Side-chain swaps in a minibinder for shikimate dehydrogenase

The target was shikimate dehydrogenase (NADP(+)) from Sphingomonadales.

Target sequence: MTSQRRIQTGLIGRSIGQSLSPALHEAEGRALGLDYSYRLFDIEAEPKGAAALPDILDRMQADGFAGCNVTFPVKQAVMPLLDRLSPEAEAMGAVNTVRFTADGRREGHNTDWWGFGENLRRTIPDAAVDTVVLLGAGGAGAAAAYALCRMGARELLVIDRDADRAEALVARLSGGSTILLPVPFEEAEQRLAQADGLVQATPIGMAKLPGMPIPSAALQPDMWLAEIIYVPIETELLRAARAMGCRTVDGGGMVVLQAARAIEIFTGLAADPDRMQTHLLALLQQKVN

Starting binder: MTEEMKEFLRLAKEYVKKYEKAKRDGEDEEKLIELAFRVWDLYNKLSDLGVPDEIFEQALSDD

The two are predicted to dock like this:
């Protein structure tokens, strides 16, 4: 009898009881031949709330955890508790993944940028990135922006309802070869007419807020569109773009690929994104019912 | 969760209800977009406070 390699992982956050991450991670870990657990550490149950974070990390490390994911409200609070940050986590100012190393150190990573970039590259390998419009300058927008910079985008036009958010993102990511510009929302349609692609990083189109963040008339068939929303998998915006003949990328792949990257960070083994995608879609169907 | 976060979530839920009513009433696209933008504005405030998309969406489901 051969012992399976045991991997302990988890998620730290608030109100995370309905996360699909445990099922997604544990099924892929089993497929890789591991005894893989992914536990929820919901700080809503902690009397200290977010102040429990140092104690939770200490216990995970002492118990031999390979690492954990982190989400609200501890994505920033975790950073001073880490020994090292990856360059991308530093650039984005946020961590979603912590690795506990064999020598007792804590490394911070961010896998969302890679999940976005790889999803786009796998789906539309020849996507032009000379001019890209980004709607939404929040955390998902920042991950997409970082990925586009790494892909060699020449010009990235950042649009948000709050001009300060667009300016802050531009300032955070400027300094490389990509020209980042904050653009008023009123100019979105004009700028889309000349863009290679549109990245949708706003909440409009979620199951609980259906609709379009821009008029369908702003779309043109030569552009590609990358949607970050994955509930529903087909947003109104994706449906409109497909009817017009645009090449499209849905948000399910980003979810899978960011998790696959985290598994790779935790285990050193390459996860199978196609297997994980099939599982994600099955989980999403169960959740709808 | 702070009192500020709770107030932004309450307002966001209120605007979603207004959006749904406006859609049922056959209001024009311009009105629907304006109501959706109010929710986007509140999403931005909550996102700046660190509230993730999943928590925001879950809160919009709660009656």
């Amino acid at each position: 009898m051969t012992s399976q390699r045991r991997i302990q992982t988890g998620l730290i956050g608030r109100s995370i009881g309905q996360s699909l991450s445990p099922a997604l991670h544990e099924a892929e870990g089993r497929a890789l031949g591991l005894d893989y657990s992914y536990r929820l550490f919901d700080i809503e149950a902690e009397p200290k709330g977010a102040a429990a974070l140092p104690d939770i990390l200490d216990r995970m490390q002492a118990d031999g955890f390979a690492g954990c994911n982190v989400t609200f409200p501890v994505k920033q609070a975790v950073m001073p508790l880490l020994d090292r940050l990856s360059p991308e986590a530093e650039a984005m100012g946020a961590v979603n993944t912590v690795r506990f190393t064999a020598d007792g150190r804590r490394e911070g990573h961010n896998t969302d940028w890679w999940g976005f970039g790889e999803n786009l590259r796998r789906t539309i390998p020849d996507a032009a990135v000379d001019t890209v419009v980004l709607l939404g300058a929040g955390g998902a927008g920042a991950a997409a922006a970082y990925a586009l910079c790494r892909m060699g985008a020449r010009e990235l036009l950042v649009i948000d309802r709050d001009a300060d958010r667009a300016e802050a993102l531009v300032a955070r990511l400027s300094g490389g070869s990509t020209i980042l510009l904050p653009v008023p929302f009123e100019e979105a349609e004009q700028r889309l007419a000349q863009a290679d692609g549109l990245v949708q990083a706003t909440p409009i189109g979620m199951a609980k807020l259906p609709g379009m963040p821009i008029p369908s008339a702003a779309l043109q068939p030569d552009m590609w569109l990358a949607e970050i929303i994955y509930v529903p998998i087909e947003t109104e915006l994706l449906r409109a773009a497909r009817a017009m003949g645009c090449r499209t990328v849905d948000g399910g792949g980003m979810v899978v690929l960011q998790a696959a990257r985290a598994i790779e960070i935790f285990t050193g083994l390459a996860a199978d994104p196609d297997r994980m995608q099939t599982h994600l879609l099955a989980l999403l169907q169960q959740k709808v019912n | 969760m702070t009192e500020e976060m709770k107030e932004f979530l309450r307002l966001a839920k209120e605007y979603v209800k207004k959006y749904e009513k406006a859609k049922r009433d056959g209001e024009d696209e311009e009105k629907l977009i304006e109501l959706a933008f109010r929710v986007w504005d509140l999403y931005n405030k909550l996102s700046d406070l660190g509230v993730p998309d999943e928590i925001f969406e879950q809160a919009l489901s709660d009656d």

All structures and binding outcomes here were predicted by a computer model, and none was measured.

The first candidate combined A36M in the binder's second helix with Q58R in its third. Ala36 had rested against target Ile204, and Gln58 had grazed target Gln18. The pair ranked worse, so the starting binder remained the working design. Met36 still met Ile204 and Arg58 hydrogen-bonded to the backbone of target Ser15, but binder Tyr19 lost its hydrogen bond to the backbone of target Pro210, and binder Phe37 left Ile204. Those losses may have outweighed the gains, though neither swap could be blamed alone.

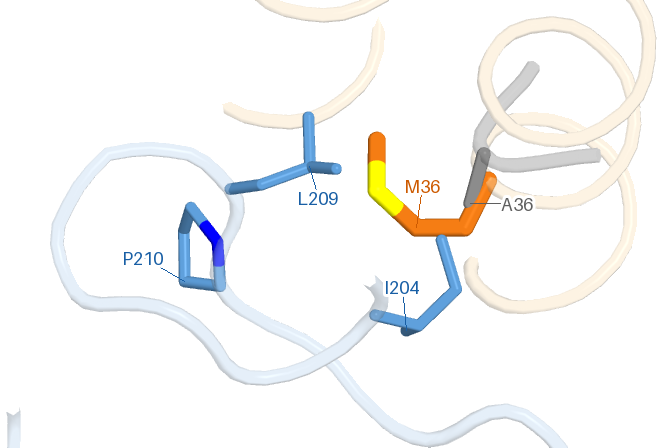
A36M beside target Ile204, Leu209 and Pro210, with the old side chain in gray, the new one in orange and target residues in blue. Only one of the repeated predictions is pictured each time, with dashes for its possible hydrogen bonds; some don't hold up in repeat predictions, and the text doesn't count them.

Next came K23I in the first helix and S47D in the second. Lys23 had formed a salt bridge with target Glu236, while Ser47 had only brushed target Arg165. This candidate was predicted to bind far more tightly, and both swaps entered the working design. Asp47 lay against target Gly138, hydrogen-bonded to the backbone of Gly139 and formed a salt bridge with Arg165. Glycines leave the backbone accessible, so this spot beside an arginine probably suited a short carboxylate. Ile23 made little contact, but its helix gained some: binder Val16 and Glu20 reached target Lys208, and binder Tyr19 met target Leu209. Either swap could have contributed.

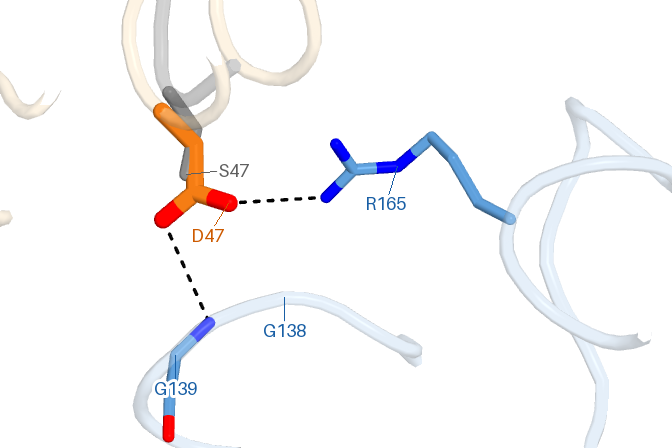
S47D with target Gly138, Gly139 and Arg165.

E57N changed a third-helix glutamate that had leaned on target Met206. The ranking hardly moved, and the swap was not kept. Asn57 only skimmed Met206, which suggested that close contact from this position mattered little.

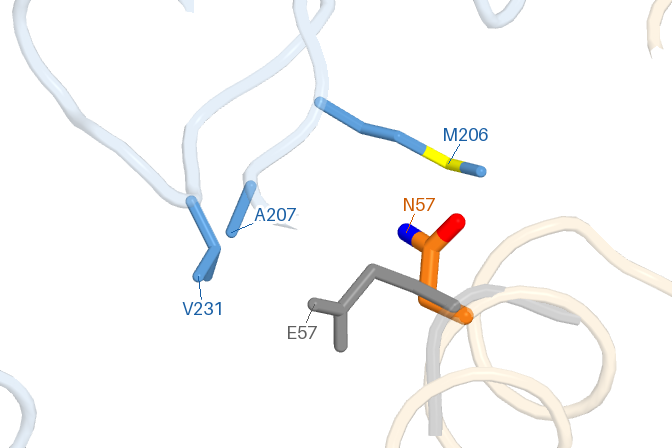
E57N near target Met206, Ala207 and Val231.

In the second helix, V39S replaced a valine that had sat against target Leu209. The swap was predicted to destabilize the complex greatly. Ser39 still reached Leu209, but the binder shifted, and its Val16 and Glu20 parted from target Lys208. A small polar side chain was probably a poor partner for the leucine, where valine had offered a branched, nonpolar surface.

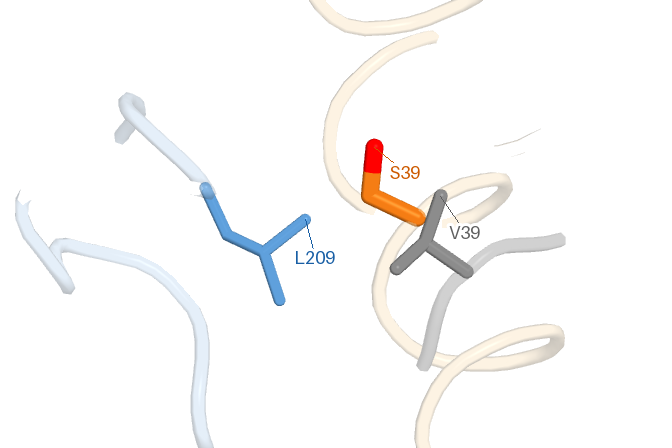
V39S next to target Leu209.

Another candidate paired Y43L in the second helix with S61Q in the third. Tyr43 had lain against target Pro203, and Ser61 had been just within reach of target Lys208. By the score, the result was far inferior. Leu43 merely grazed target Leu209, Gln61 found no lasting partner, and the binder moved, breaking the hydrogen bond from its Asn44 to target Arg165. Aromatic rings pack well on proline, so losing the ring was a plausible cause, although it was not tested alone.

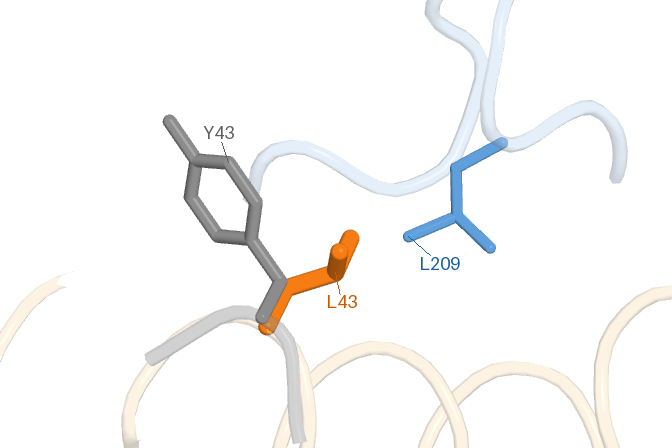
Y43L near target Leu209, with the old binder laid onto the new pose.

D47E was then tried with the third-helix swap L60W. Asp47 had engaged target Gly138, Gly139 and Arg165, and Leu60 had touched target Lys208. This candidate ranked far worse. In a shifted pose, Trp60 still met Lys208 and Glu47 kept the salt bridge, but the glycine contacts were gone. Glutamate may have been too long for the site despite its matching charge, or the bulky tryptophan may have displaced the binder.

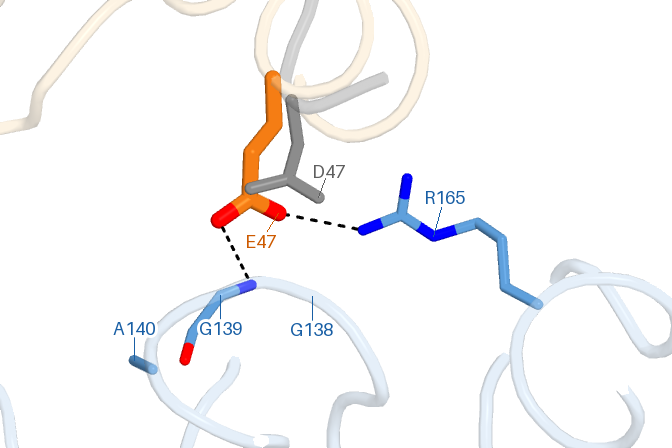
D47E with target Gly138, Gly139, Ala140 and Arg165.

E20K and D47A altered two acidic binder residues. Glu20, in the first helix, had formed a salt bridge with target Lys208, and Asp47 had joined the target's glycine pair and Arg165. Predicted binding was much weaker. Lys20 scarcely reached Lys208, and Ala47 had no consistent contact. Placing like charges together and removing the carboxylate at position 47 could each have been costly.

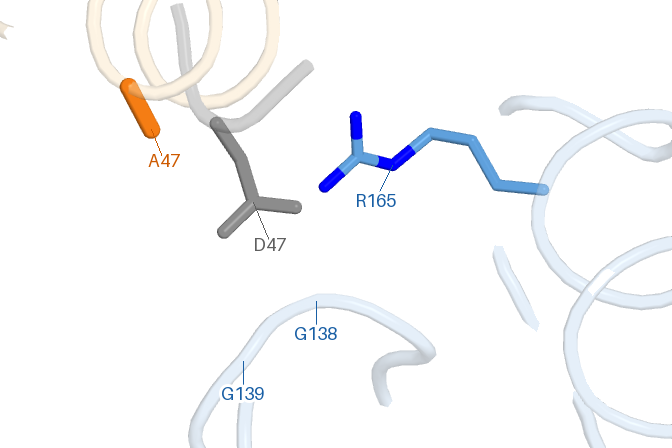
D47A beside target Gly138, Gly139 and Arg165.

N44Y replaced a second-helix asparagine that had hydrogen-bonded to target Asp160 and Arg165 and rested along the arginine. It ranked far below the working design. Tyr44 kept a hydrogen bond to Asp160 and touched target Asp162 and Arg165, but no longer hydrogen-bonded to the arginine. The binder also shifted, drawing its Asp47 off target Gly138. The ring was probably too large for this polar site.

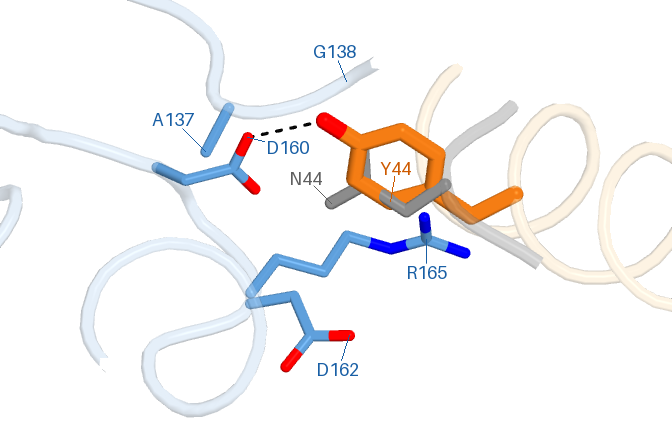
N44Y among target Gly138, Asp160, Asp162 and Arg165.

Y43I with S61Q returned to the binder tyrosine that had covered target Pro203 and the serine at the edge of target Lys208. The pair proved far inferior by the score. The model could not place this binder reliably, so no contacts could explain the result. It fitted a need for a ring at position 43, but S61Q had accompanied both replacements and could not be cleared.

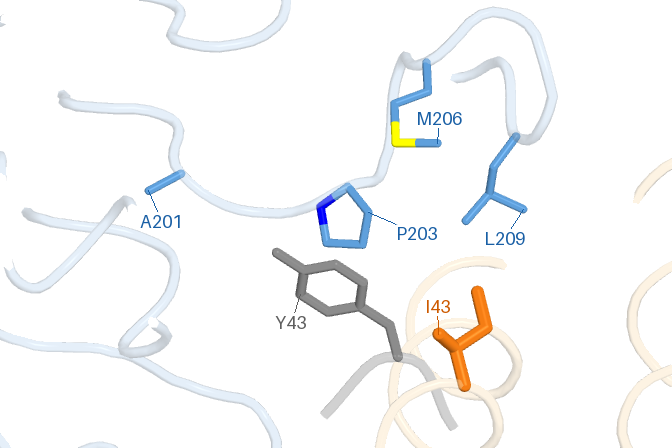
Y43I with target Ala201, Pro203, Met206 and Leu209.

The next candidate carried D41N in the second helix and E54K in the third. Asp41 had formed a salt bridge with target Arg161, while Glu54 had lightly touched target Tyr230. Together the swaps were predicted to destabilize the complex severely. No dependable pose emerged. Losing the salt bridge was one possible cause, and making the binder less negative near the target's arginines was another.

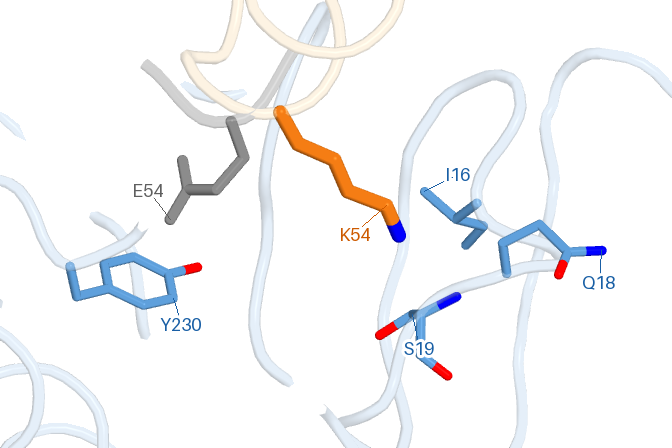
E54K near target Ile16, Gln18, Ser19 and Tyr230, with the variant laid onto the earlier design's pose.

E57W put a large aromatic side chain where glutamate had contacted target Met206. Predicted binding stayed about the same, and the working design kept Glu57. Trp57 spread over target Met206, Ile229 and Tyr230, while binder Leu60 traded target Lys208 for Met206. As with asparagine, the position seemed tolerant, and added contact brought no evident benefit.

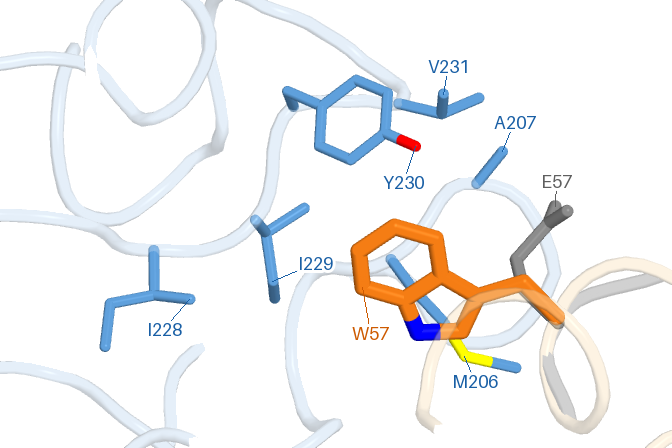
E57W among target Met206, Ile229, Tyr230 and their neighbors.

D47S and D48S changed adjacent second-helix aspartates. Both had formed salt bridges with target Arg165, and Asp47 had also met target Gly138 and Gly139. The candidate ranked much worse. Ser47 hydrogen-bonded to Arg165 but left the glycines, and Ser48 made only faint contact with the arginine. Neutral hydroxyls apparently could not stand in for the pair of charges.

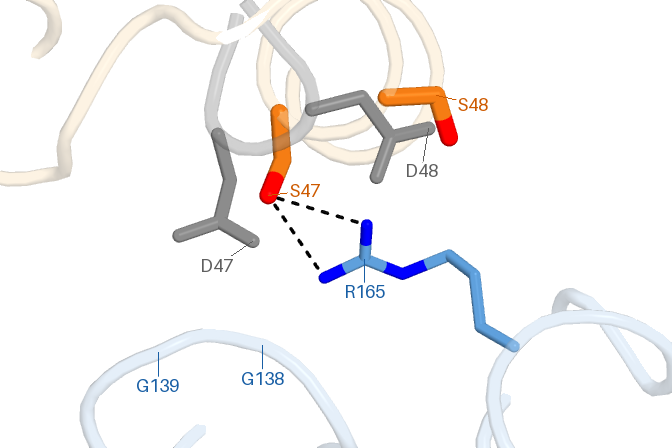
D47S and D48S with target Gly138, Gly139 and Arg165.

V16E, in the first helix, was combined with N44S. Val16 had lain along target Lys208, and Asn44 had hydrogen-bonded to target Asp160 and Arg165. This binder was predicted to bind far more weakly. It adopted a different pose, in which Glu16 had no stable partner and Ser44 hardly reached Arg165. Serine may have been too short to preserve the hydrogen bonds, though losing valine's packing could also have mattered.

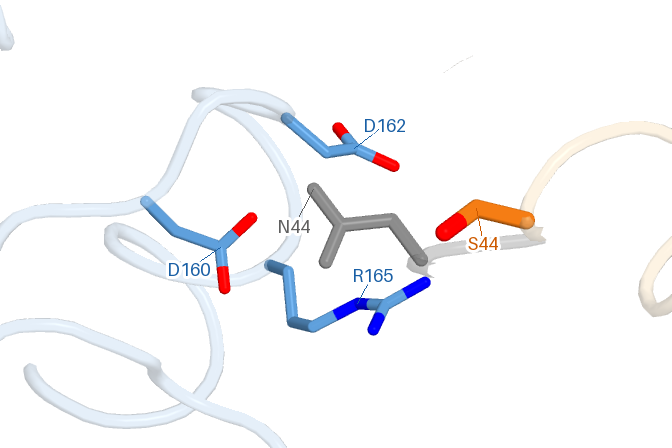
N44S near target Asp160, Asp162 and Arg165.

M5F changed a methionine early in the first helix that had touched target Phe72. By the score it was far inferior. Phe5 made no lasting target contact, and the binder shifted, costing its Tyr19 the contact with target Leu209 and the hydrogen bond to target Pro210. A flexible methionine may have fitted where a rigid ring could not.

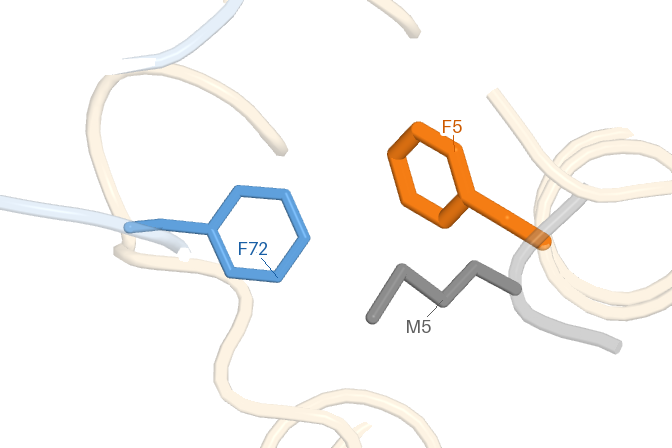
M5F with target Phe72.

A36M was then tried alone, replacing the second-helix alanine that had rested on target Ile204. It was predicted to stabilize the complex and joined the working design. Met36 reached both Ile204 and target Leu209, although binder Trp40 lost contact with target Asp160. The longer side chain probably covered this hydrophobic patch more fully. Its earlier poor showing might therefore have come from Q58R, or from the absence of K23I and S47D.

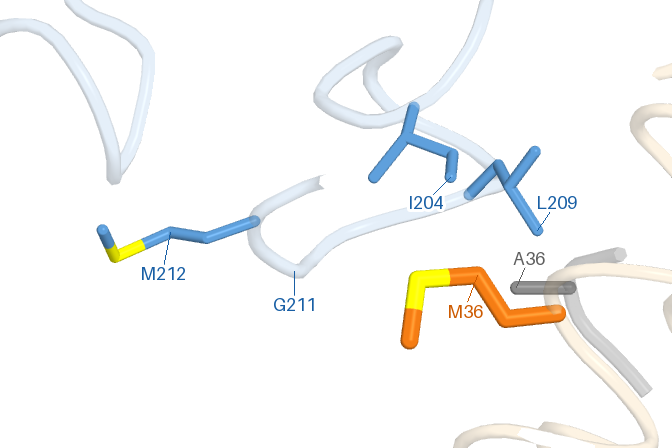
A36M among target Ile204, Leu209, Gly211 and Met212.

On that working design, I55E and E57N changed the third helix, where Ile55 had contacted target Phe72 and Glu57 had contacted target Met206. The candidate ranked worse and was dropped. Both contacts persisted, and Glu55 added a salt bridge with target Arg14. Since E57N alone had made little difference earlier, I55E was the likelier cause: the new salt bridge may not have repaid the cost of putting a charge against a nonpolar ring.

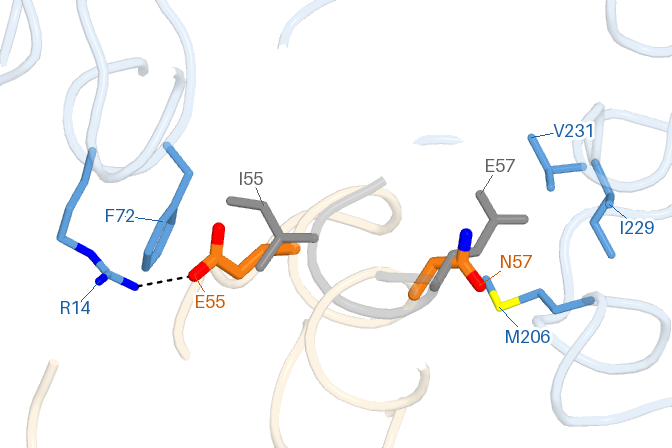
I55E and E57N with target Arg14, Phe72 and Met206.

The best design overall carried K23I, A36M and S47D. It ranked far better than the starting binder, and its interface was predicted with confidence.

Final binder: MTEEMKEFLRLAKEYVKKYEKAIRDGEDEEKLIELMFRVWDLYNKLDDLGVPDEIFEQALSDD

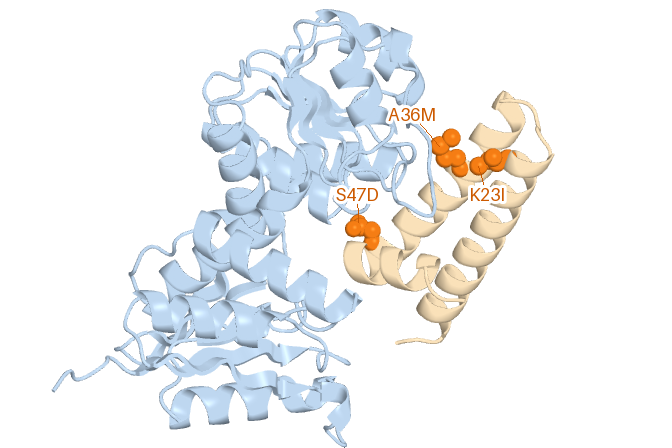
The whole final complex, with the target in pale blue, the binder in pale orange and the side chains changed by K23I, A36M and S47D as orange spheres.

The predictions favored a binder whose second helix met the target's polar patch with compact acidic and amide side chains. Binder Asp41 paired with target Arg161, binder Asn44 linked target Asp160 and Arg165, and binder Asp47 and Asp48 shared Arg165, with Asp47 also reaching the target's glycine backbone. Every candidate that replaced one of these ranked far worse, although only Asn44 was ever replaced alone.

Along the target loop from Thr202 to Pro210, the predictions favored nonpolar and aromatic binder residues: Met36 and Val39, each supported by a single swap, probably Tyr43, and the untested Tyr19 and Trp40. Binder Val16, Glu20 and Leu60 surrounded target Lys208, while target Phe72 appeared to prefer methionine at binder position 5 and a nonpolar side chain at 55. Position 57 tolerated very different residues. The changes to avoid, on these predictions, were a small polar residue at 39, a bulky ring at 5 or 44, and probably losing the ring at 43, lengthening or neutralizing Asp47, or adding a charge at 55.